The binder covers a largely hydrophobic face of beta strands, with adjoining loops, on an Lrp/AsnC family transcriptional regulator from a Candidatus Bathyarchaeota archaeon. All structures and binding effects here are computed, not measured, and may be mistaken.

Target: MTYGCVLINVSNGKVAQVLEKVKKIDGVIDAFECFGRFDIVVLIQTSDISELAMLTAEINSIDGVDKTETLVAS

Starting nanobody: QVQLVESGGGMVQPGGSLRLSCAASGFSISDYIMSWVRRAPGKGPEWVSTILDEGDYTNYADSVKGRFTISRDNAKNTLYLQMNSLKPEDTALYYCAALSLTYLEFHWGQGTQVTVSS

Predicted complex (target, then binder):
């Protein structure tokens, strides 16, 4: 099992829409709004690192997502 | 060596209380967003609660609101979860997680077992 998170910056006015979409993706534990350098934190559990990369790509393709950073749990 | 170690789990009857601790070593939690996540038998992980690095924002899953309280003691480098009015559906392995948006680091513990049964 791989635990990770995706940090998301979104376009103005898109936080709620992106939050709703990411929460429905298989492998997403939860997602919540944050303040500072990023707008959304997504907590993720997948079978391996390859699956985590695929989820990151899926999140990047959501309308309103400007930038993502993906972290793997140490 | 970075490590998160959960403790305080155990067996308790419905309606009881437990306090979980998560002790961090190798880093200071003061710059970290801290979360509790649980895994019930045969199920995937479920988010429970998050507390921001300033401690001025906490959030809870609907299933635990009003019963669970997340807190942190940065001086002791420890995260807590006070669990009251426990139900059988709260039975799970409880993990803590630490995220730094400054250092872009994410750490996950080994978990502590909570069992709520008659």
């Amino acid at each position: 099992m791989t635990y990770g998170c995706v940090l998301i910056n979104v376009s103005n006015g898109k936080v709620a829409q992106v939050l709703e979409k990411v929460k429905k993706i298989d492998g997403v534990i939860d997602a919540f709004e944050c303040f500072g350098r990023f707008d959304i934190v997504v907590l993720i559990q997948t079978s391996d690192i390859s699956e985590l990369a695929m989820l990151t790509a899926e999140i990047n393709s959501i309308d309103g997502v400007d930038k993502t950073e993906t972290l793997v749990a140490s | 060596q970075v490590q998160l170690v959960e403790s305080g789990g155990g067996m308790v009857q419905p309606g009881g209380s437990l306090r979980l601790s998560c002790a961090a070593s190798g880093f200071s939690i003061s710059d970290y967003i801290m979360s509790w996540v649980r895994r019930a038998p045969g199920k995937g992980p479920e988010w429970v609660s998050t507390i921001l690095d300033e401690g001025d924002y906490t959030n809870y899953a609907d299933s635990v609101k009003g019963r669970f309280t997340i807190s942190r003691d940065n001086a002791k480098n420890t995260l807590y979860l006070q669990m009251n009015s426990l139900k059988p559906e709260d039975t799970a392995l409880y993990y803590c997680a630490a995220l730094s948006l400054t250092y872009l680091e994410f750490h996950w513990g080994q978990g502590t077992q909570v069992t709520v049964s008659s």

Numbering is sequential along each chain, with no antibody scheme. The binder's CDR3 lies across the target's strands at C5, L7 and L71 and reaches its C34–F38 loop. CDR1 and CDR2 meet target F32 and F35, while the framework covers target Y3, I29, D30 and Q45.

The first variant is L104I+F106L, in CDR3. L104 rests against target F38 and L71, while F106 nestles among Y3, G4, C5, L43, L71 and A73 and pairs its backbone with S74. The swaps are predicted to make binding worse. No reliable complex emerges, so neither can be singled out.

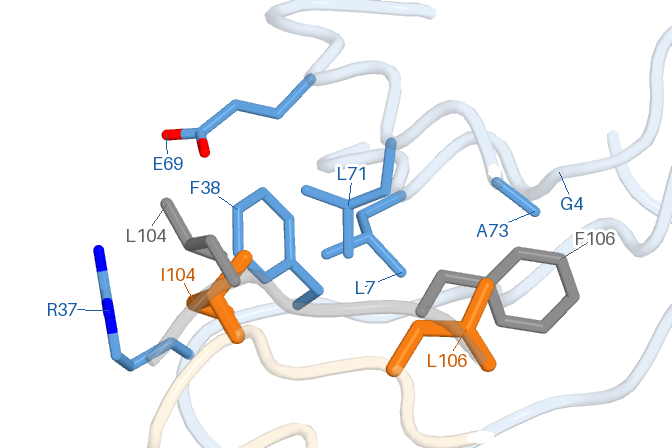
L104I+F106L near target G4, F38 and L71, with old side chains gray, new ones orange and target residues blue. Each close-up shows one of several predicted models, with close polar atoms joined by dashes; the text goes by what most predictions agree on, which may be fewer bonds.

L99F+T102Q changes a CDR3 leucine touching target C5, L7 and V41, and a threonine whose backbone hydrogen-bonds to R37. Relative to the start, this is a poorer predicted binder. Its placement is uncertain, leaving no contacts to explain why.

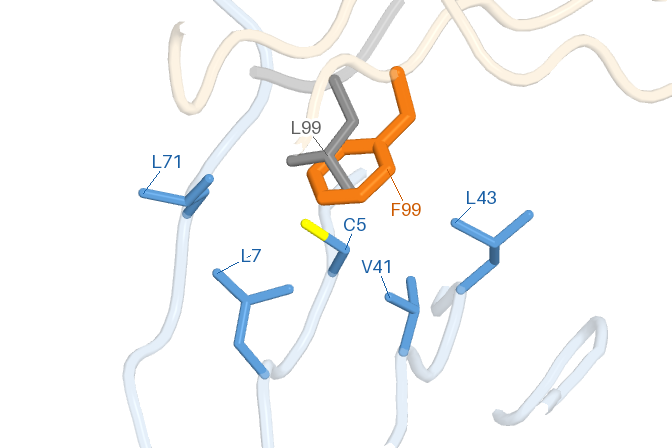
L99F beside target C5, L7 and V41.

In L101E+E105S, also in CDR3, the old leucine touches target L7 and bonds through its backbone to R37, while E105 only grazes L71. The modelled variant looks like an improvement and becomes the working design. E101 keeps that bond, lies against target R37 and F38, and hydrogen-bonds to their backbone; S105 remains peripheral. The loop's amide groups probably suit a carboxylate, though this pair alone cannot assign credit.

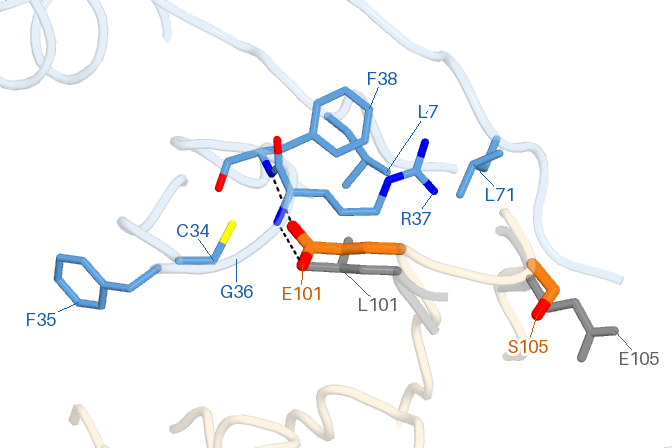
L101E+E105S with target R37, F38 and L71.

L52M replaces a CDR2 leucine that now just brushes target F35. The computed consequence is a gain in binding, and the swap is kept. M52 settles against target F32 and C34, suggesting that a longer, flexible chain reaches hydrophobic surface that branched leucine misses.

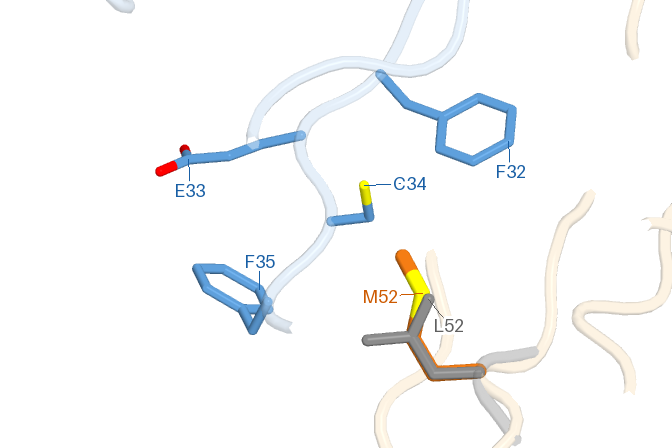
L52M beside target F32, C34 and F35.

L104F enlarges a side chain now resting on target E69. It is predicted to impair binding severely. The ring adds contacts with target L7, F38 and L71, but binder E101 loses its recently acquired contact with G36. The bulk may disturb the neighbouring grip on the loop.

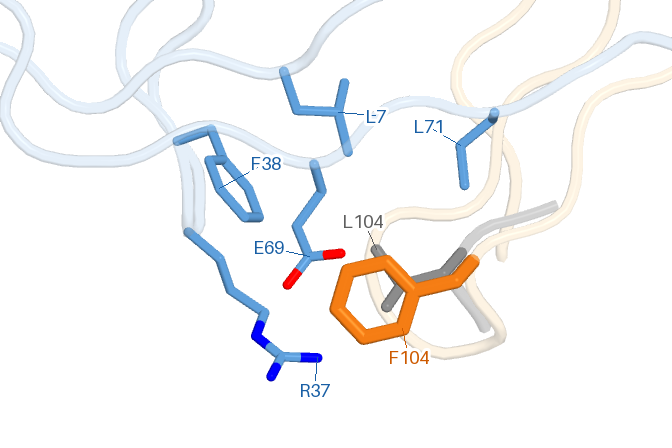
L104F among target L7, F38, E69 and L71.

E54R+G55P alters CDR2 positions with no lasting target contact. The pair makes the nanobody bind better in the prediction and joins the working design. Neither new residue engages the target, so contacts offer no explanation; a stiffer loop or the altered charge might contribute.

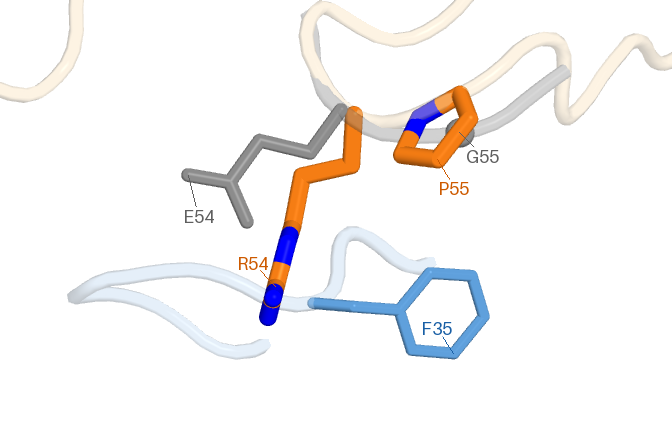
E54R+G55P with target F35.

R54L exchanges that unengaged arginine for a hydrophobic residue. The result is an equivalent predicted binder, and R54 stays. Leucine finds no steady partner either, and the positive charge seems dispensable.

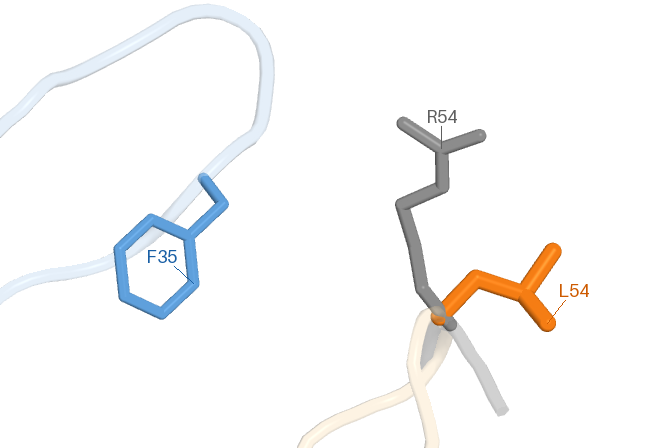
R54L with target F35.

L104H+S105I changes a leucine now only skimming target L7, R37, F38, E69 and L71, and a serine grazing L71. In the model, this looks like a large step backward. The binder has no dependable placement, so the cause is unresolved.

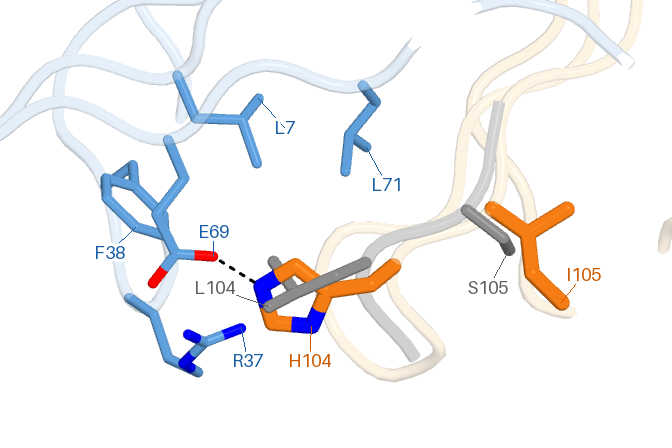
L104H+S105I near target F38, E69 and L71.

E101D+S105M shortens the glutamate holding target G36, R37 and F38, and enlarges the serine near L71. The computed effect on binding is a heavy loss. D101 touches target L7 and bonds to the backbone of R37 but not F38, while M105 stays marginal. Aspartate may be too short to engage the loop fully.

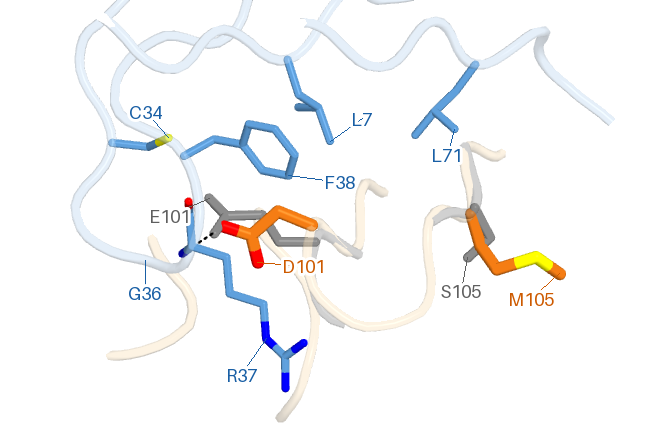
E101D+S105M with target L7, R37, F38 and L71.

R54W puts a large aromatic ring at the contact-free CDR2 position. It has essentially no predicted effect on binding and is not kept. Tryptophan also forms no stable contact, consistent with a site outside the interface.

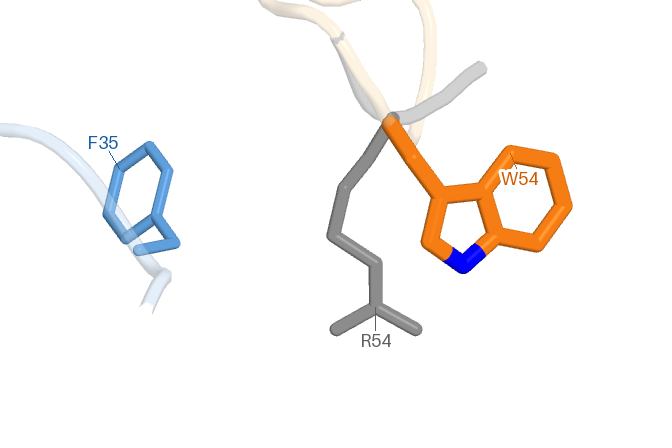
R54W with target F35.

Y57P+L99F replaces a CDR2 tyrosine brushing target F35 and the leucine over C5, L7 and V41. The pair is expected to make binding far worse. P57 remains marginal and F99 reaches target F32, but binder I33 loses F32 and the E101 backbone loses its bond to R37. The ring may crowd its neighbours, or proline may distort CDR2.

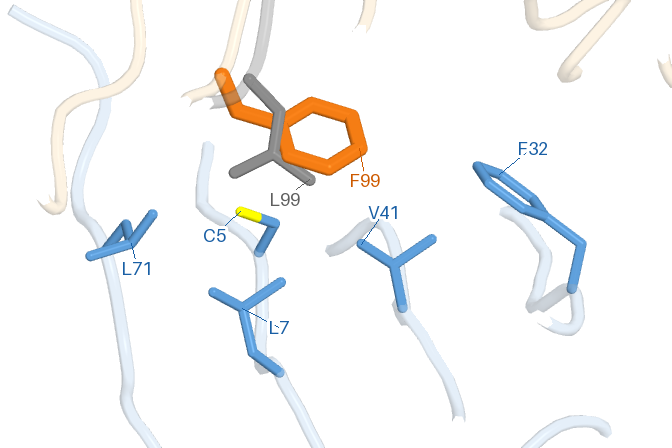
L99F among target C5, L7, F32 and V41.

R54V+F106V changes the free arginine and the ring seated among target G4, C5, L43, L71 and A73. Against the working design, this is a much poorer predicted binder, with no trustworthy arrangement on the target. Since position 54 has tolerated other swaps, the missing ring is the likelier cause.

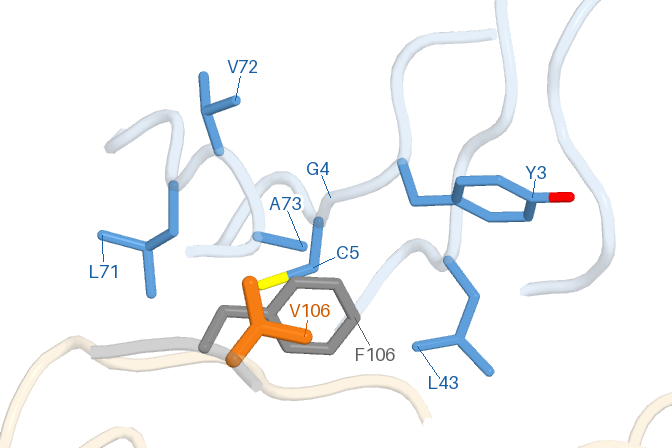
F106V among target G4, C5, L43, L71 and A73.

I33H replaces the CDR1 isoleucine lying against target F32. The prediction looks like a wash, and I33 stays. Histidine gives up F32 and only grazes C34, suggesting that the original contact contributes little.

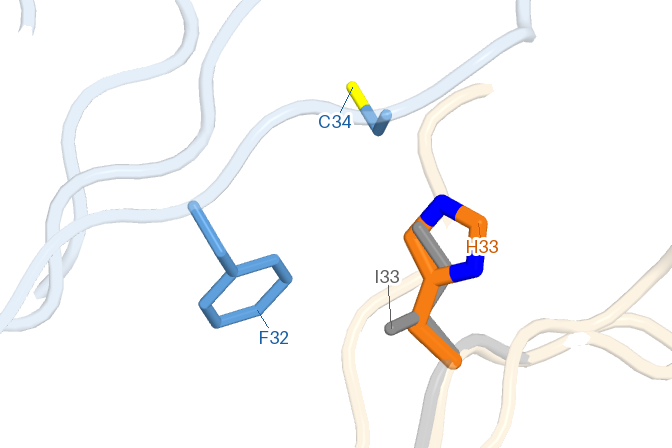
I33H beside target F32 and C34.

T102K changes a CDR3 threonine now in faint contact with target R37. Computed binding shows no real difference, so threonine remains. Lysine is equally loose beside R37, perhaps leaving its charge in solvent.

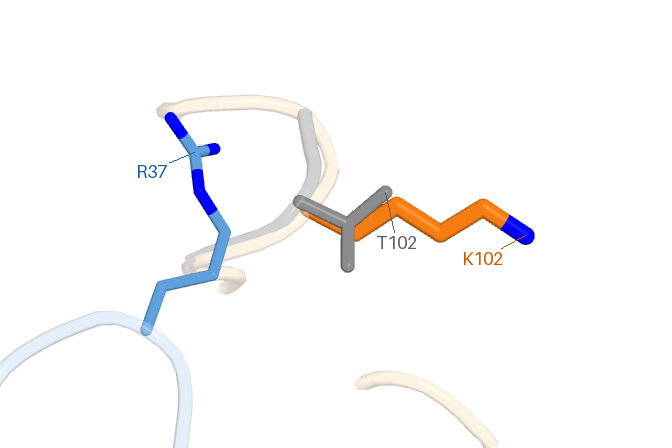
T102K beside target R37.

M52F+E101N alters the methionine on target F32 and C34 and the glutamate holding G36 through F38. Together they sharply impair predicted binding. F52 keeps those contacts and adds target E33. N101 still touches F38 but bonds to the backbone of F35 in place of R37 and F38. Losing the carboxylate is a plausible cause, though the swaps are not separated.

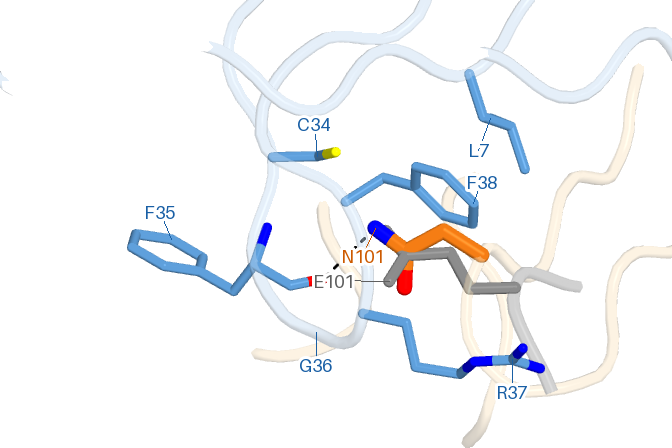
E101N with target F35, R37 and F38.

L99V+E101R trims the leucine over target C5, L7 and V41 and reverses the charge of the loop-binding glutamate. The model has it binding far worse. V99 retains only C5, while R101 touches target L7, C34 and F38 and bonds to the F35 backbone. Arginine's side chain cannot accept hydrogen bonds as glutamate does, and target R37 may repel it.

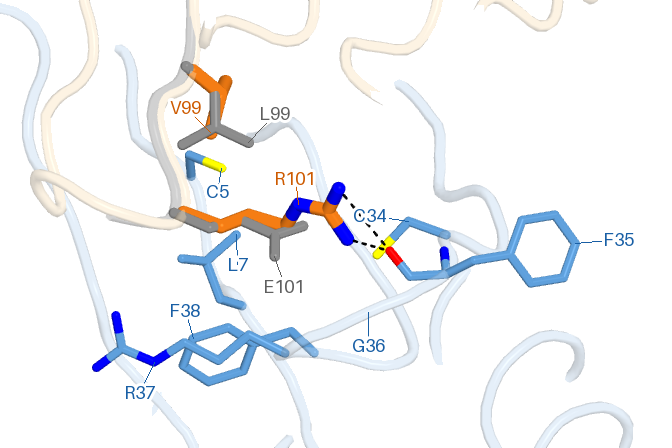
L99V+E101R with target C5, L7, F35 and R37.

E101L alone restores the starting leucine in place of the glutamate bonded to target R37 and F38. This gives a far poorer predicted binder. Leucine touches target L7 and C34 and keeps its own backbone bond to R37, but the bonds to the target's backbone vanish. Hydrophobic contact apparently cannot replace them.

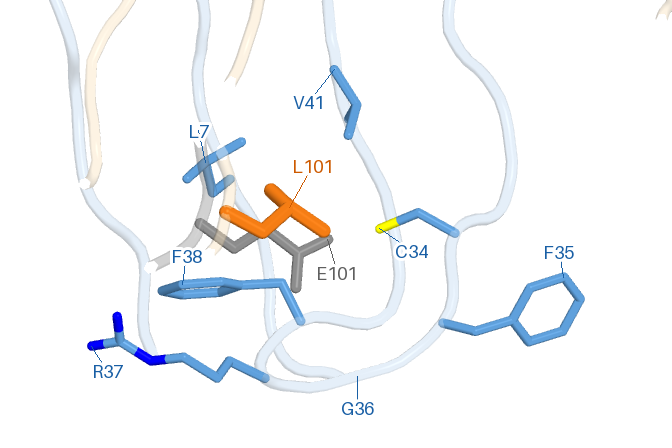
E101L with target L7, C34, R37 and F38.

Y57I+L99V changes the tyrosine skimming target F35 and the leucine on C5, L7 and V41. The modelled pair looks like a step forward and is kept. I57 sits against F35, V99 touches only C5, binder L104 gains target F38 and E69, and F106 gains V72. A smaller residue at 99 may let CDR3 settle, though either swap could be responsible. The earlier loss with L99V+E101R now points mainly to the arginine.

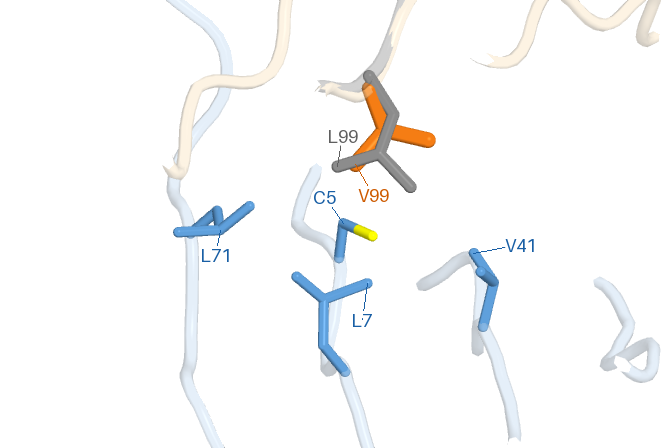
L99V beside target C5, L7 and V41.

E101D+F106I shortens the glutamate on target G36 through F38 and replaces the ring spanning the strands from Y3 to A73. The computed consequence is a large loss of binding. D101 no longer bonds to the F38 backbone, and I106 loses target Y3, L43 and the backbone pairing with S74. Both smaller residues probably fall short of their sites.

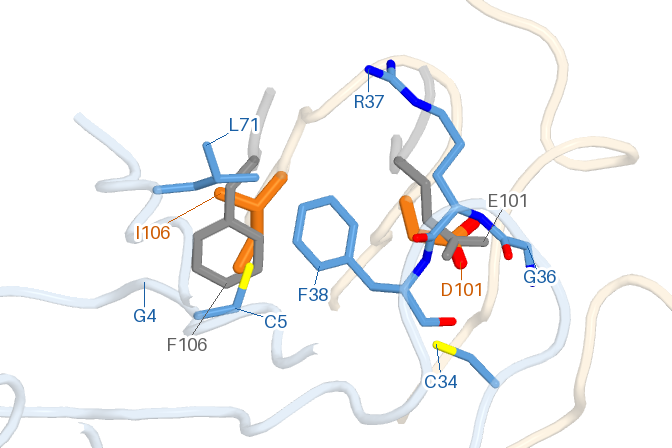
E101D+F106I with target G4, C5, R37, F38 and L71.

The best design overall carries L52M+E54R+G55P+Y57I+L99V+L101E+E105S. It is predicted to bind far better than the start, with a confidently modelled interface.

Final sequence: QVQLVESGGGMVQPGGSLRLSCAASGFSISDYIMSWVRRAPGKGPEWVSTIMDRPDITNYADSVKGRFTISRDNAKNTLYLQMNSLKPEDTALYYCAAVSETYLSFHWGQGTQVTVSS

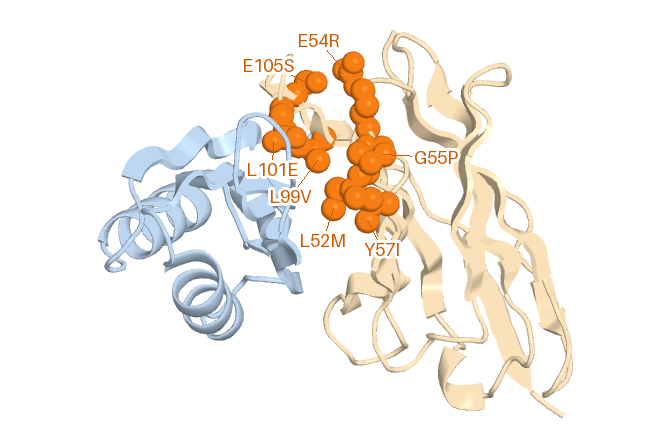
The final complex, with the target pale blue, the binder pale orange and side chains that differ from the start as orange spheres.

For this target, the predictions favor a CDR3 anchored by glutamate at 101, hydrogen-bonded to the backbone of target R37 and F38, and by phenylalanine at 106, spread over the strands. Glutamate has the direct support of a single swap, whereas F106 is only ever changed in pairs. Between these anchors, moderate aliphatic residues fit: valine at 99 and leucine at 104. In CDR2, the predictions favor methionine at 52 and, alongside V99, isoleucine at 57 to cover target F32, C34 and F35. The R54 and P55 pair helps without steady contact, and binder positions 33, 54 and 102 tolerate the single swaps tried.

The choices to avoid are a shorter, neutral or positive residue at 101, an aliphatic one at 106, and aromatic bulk at 104 or, less certainly, 99, where variants touch more of the target yet are predicted to bind worse.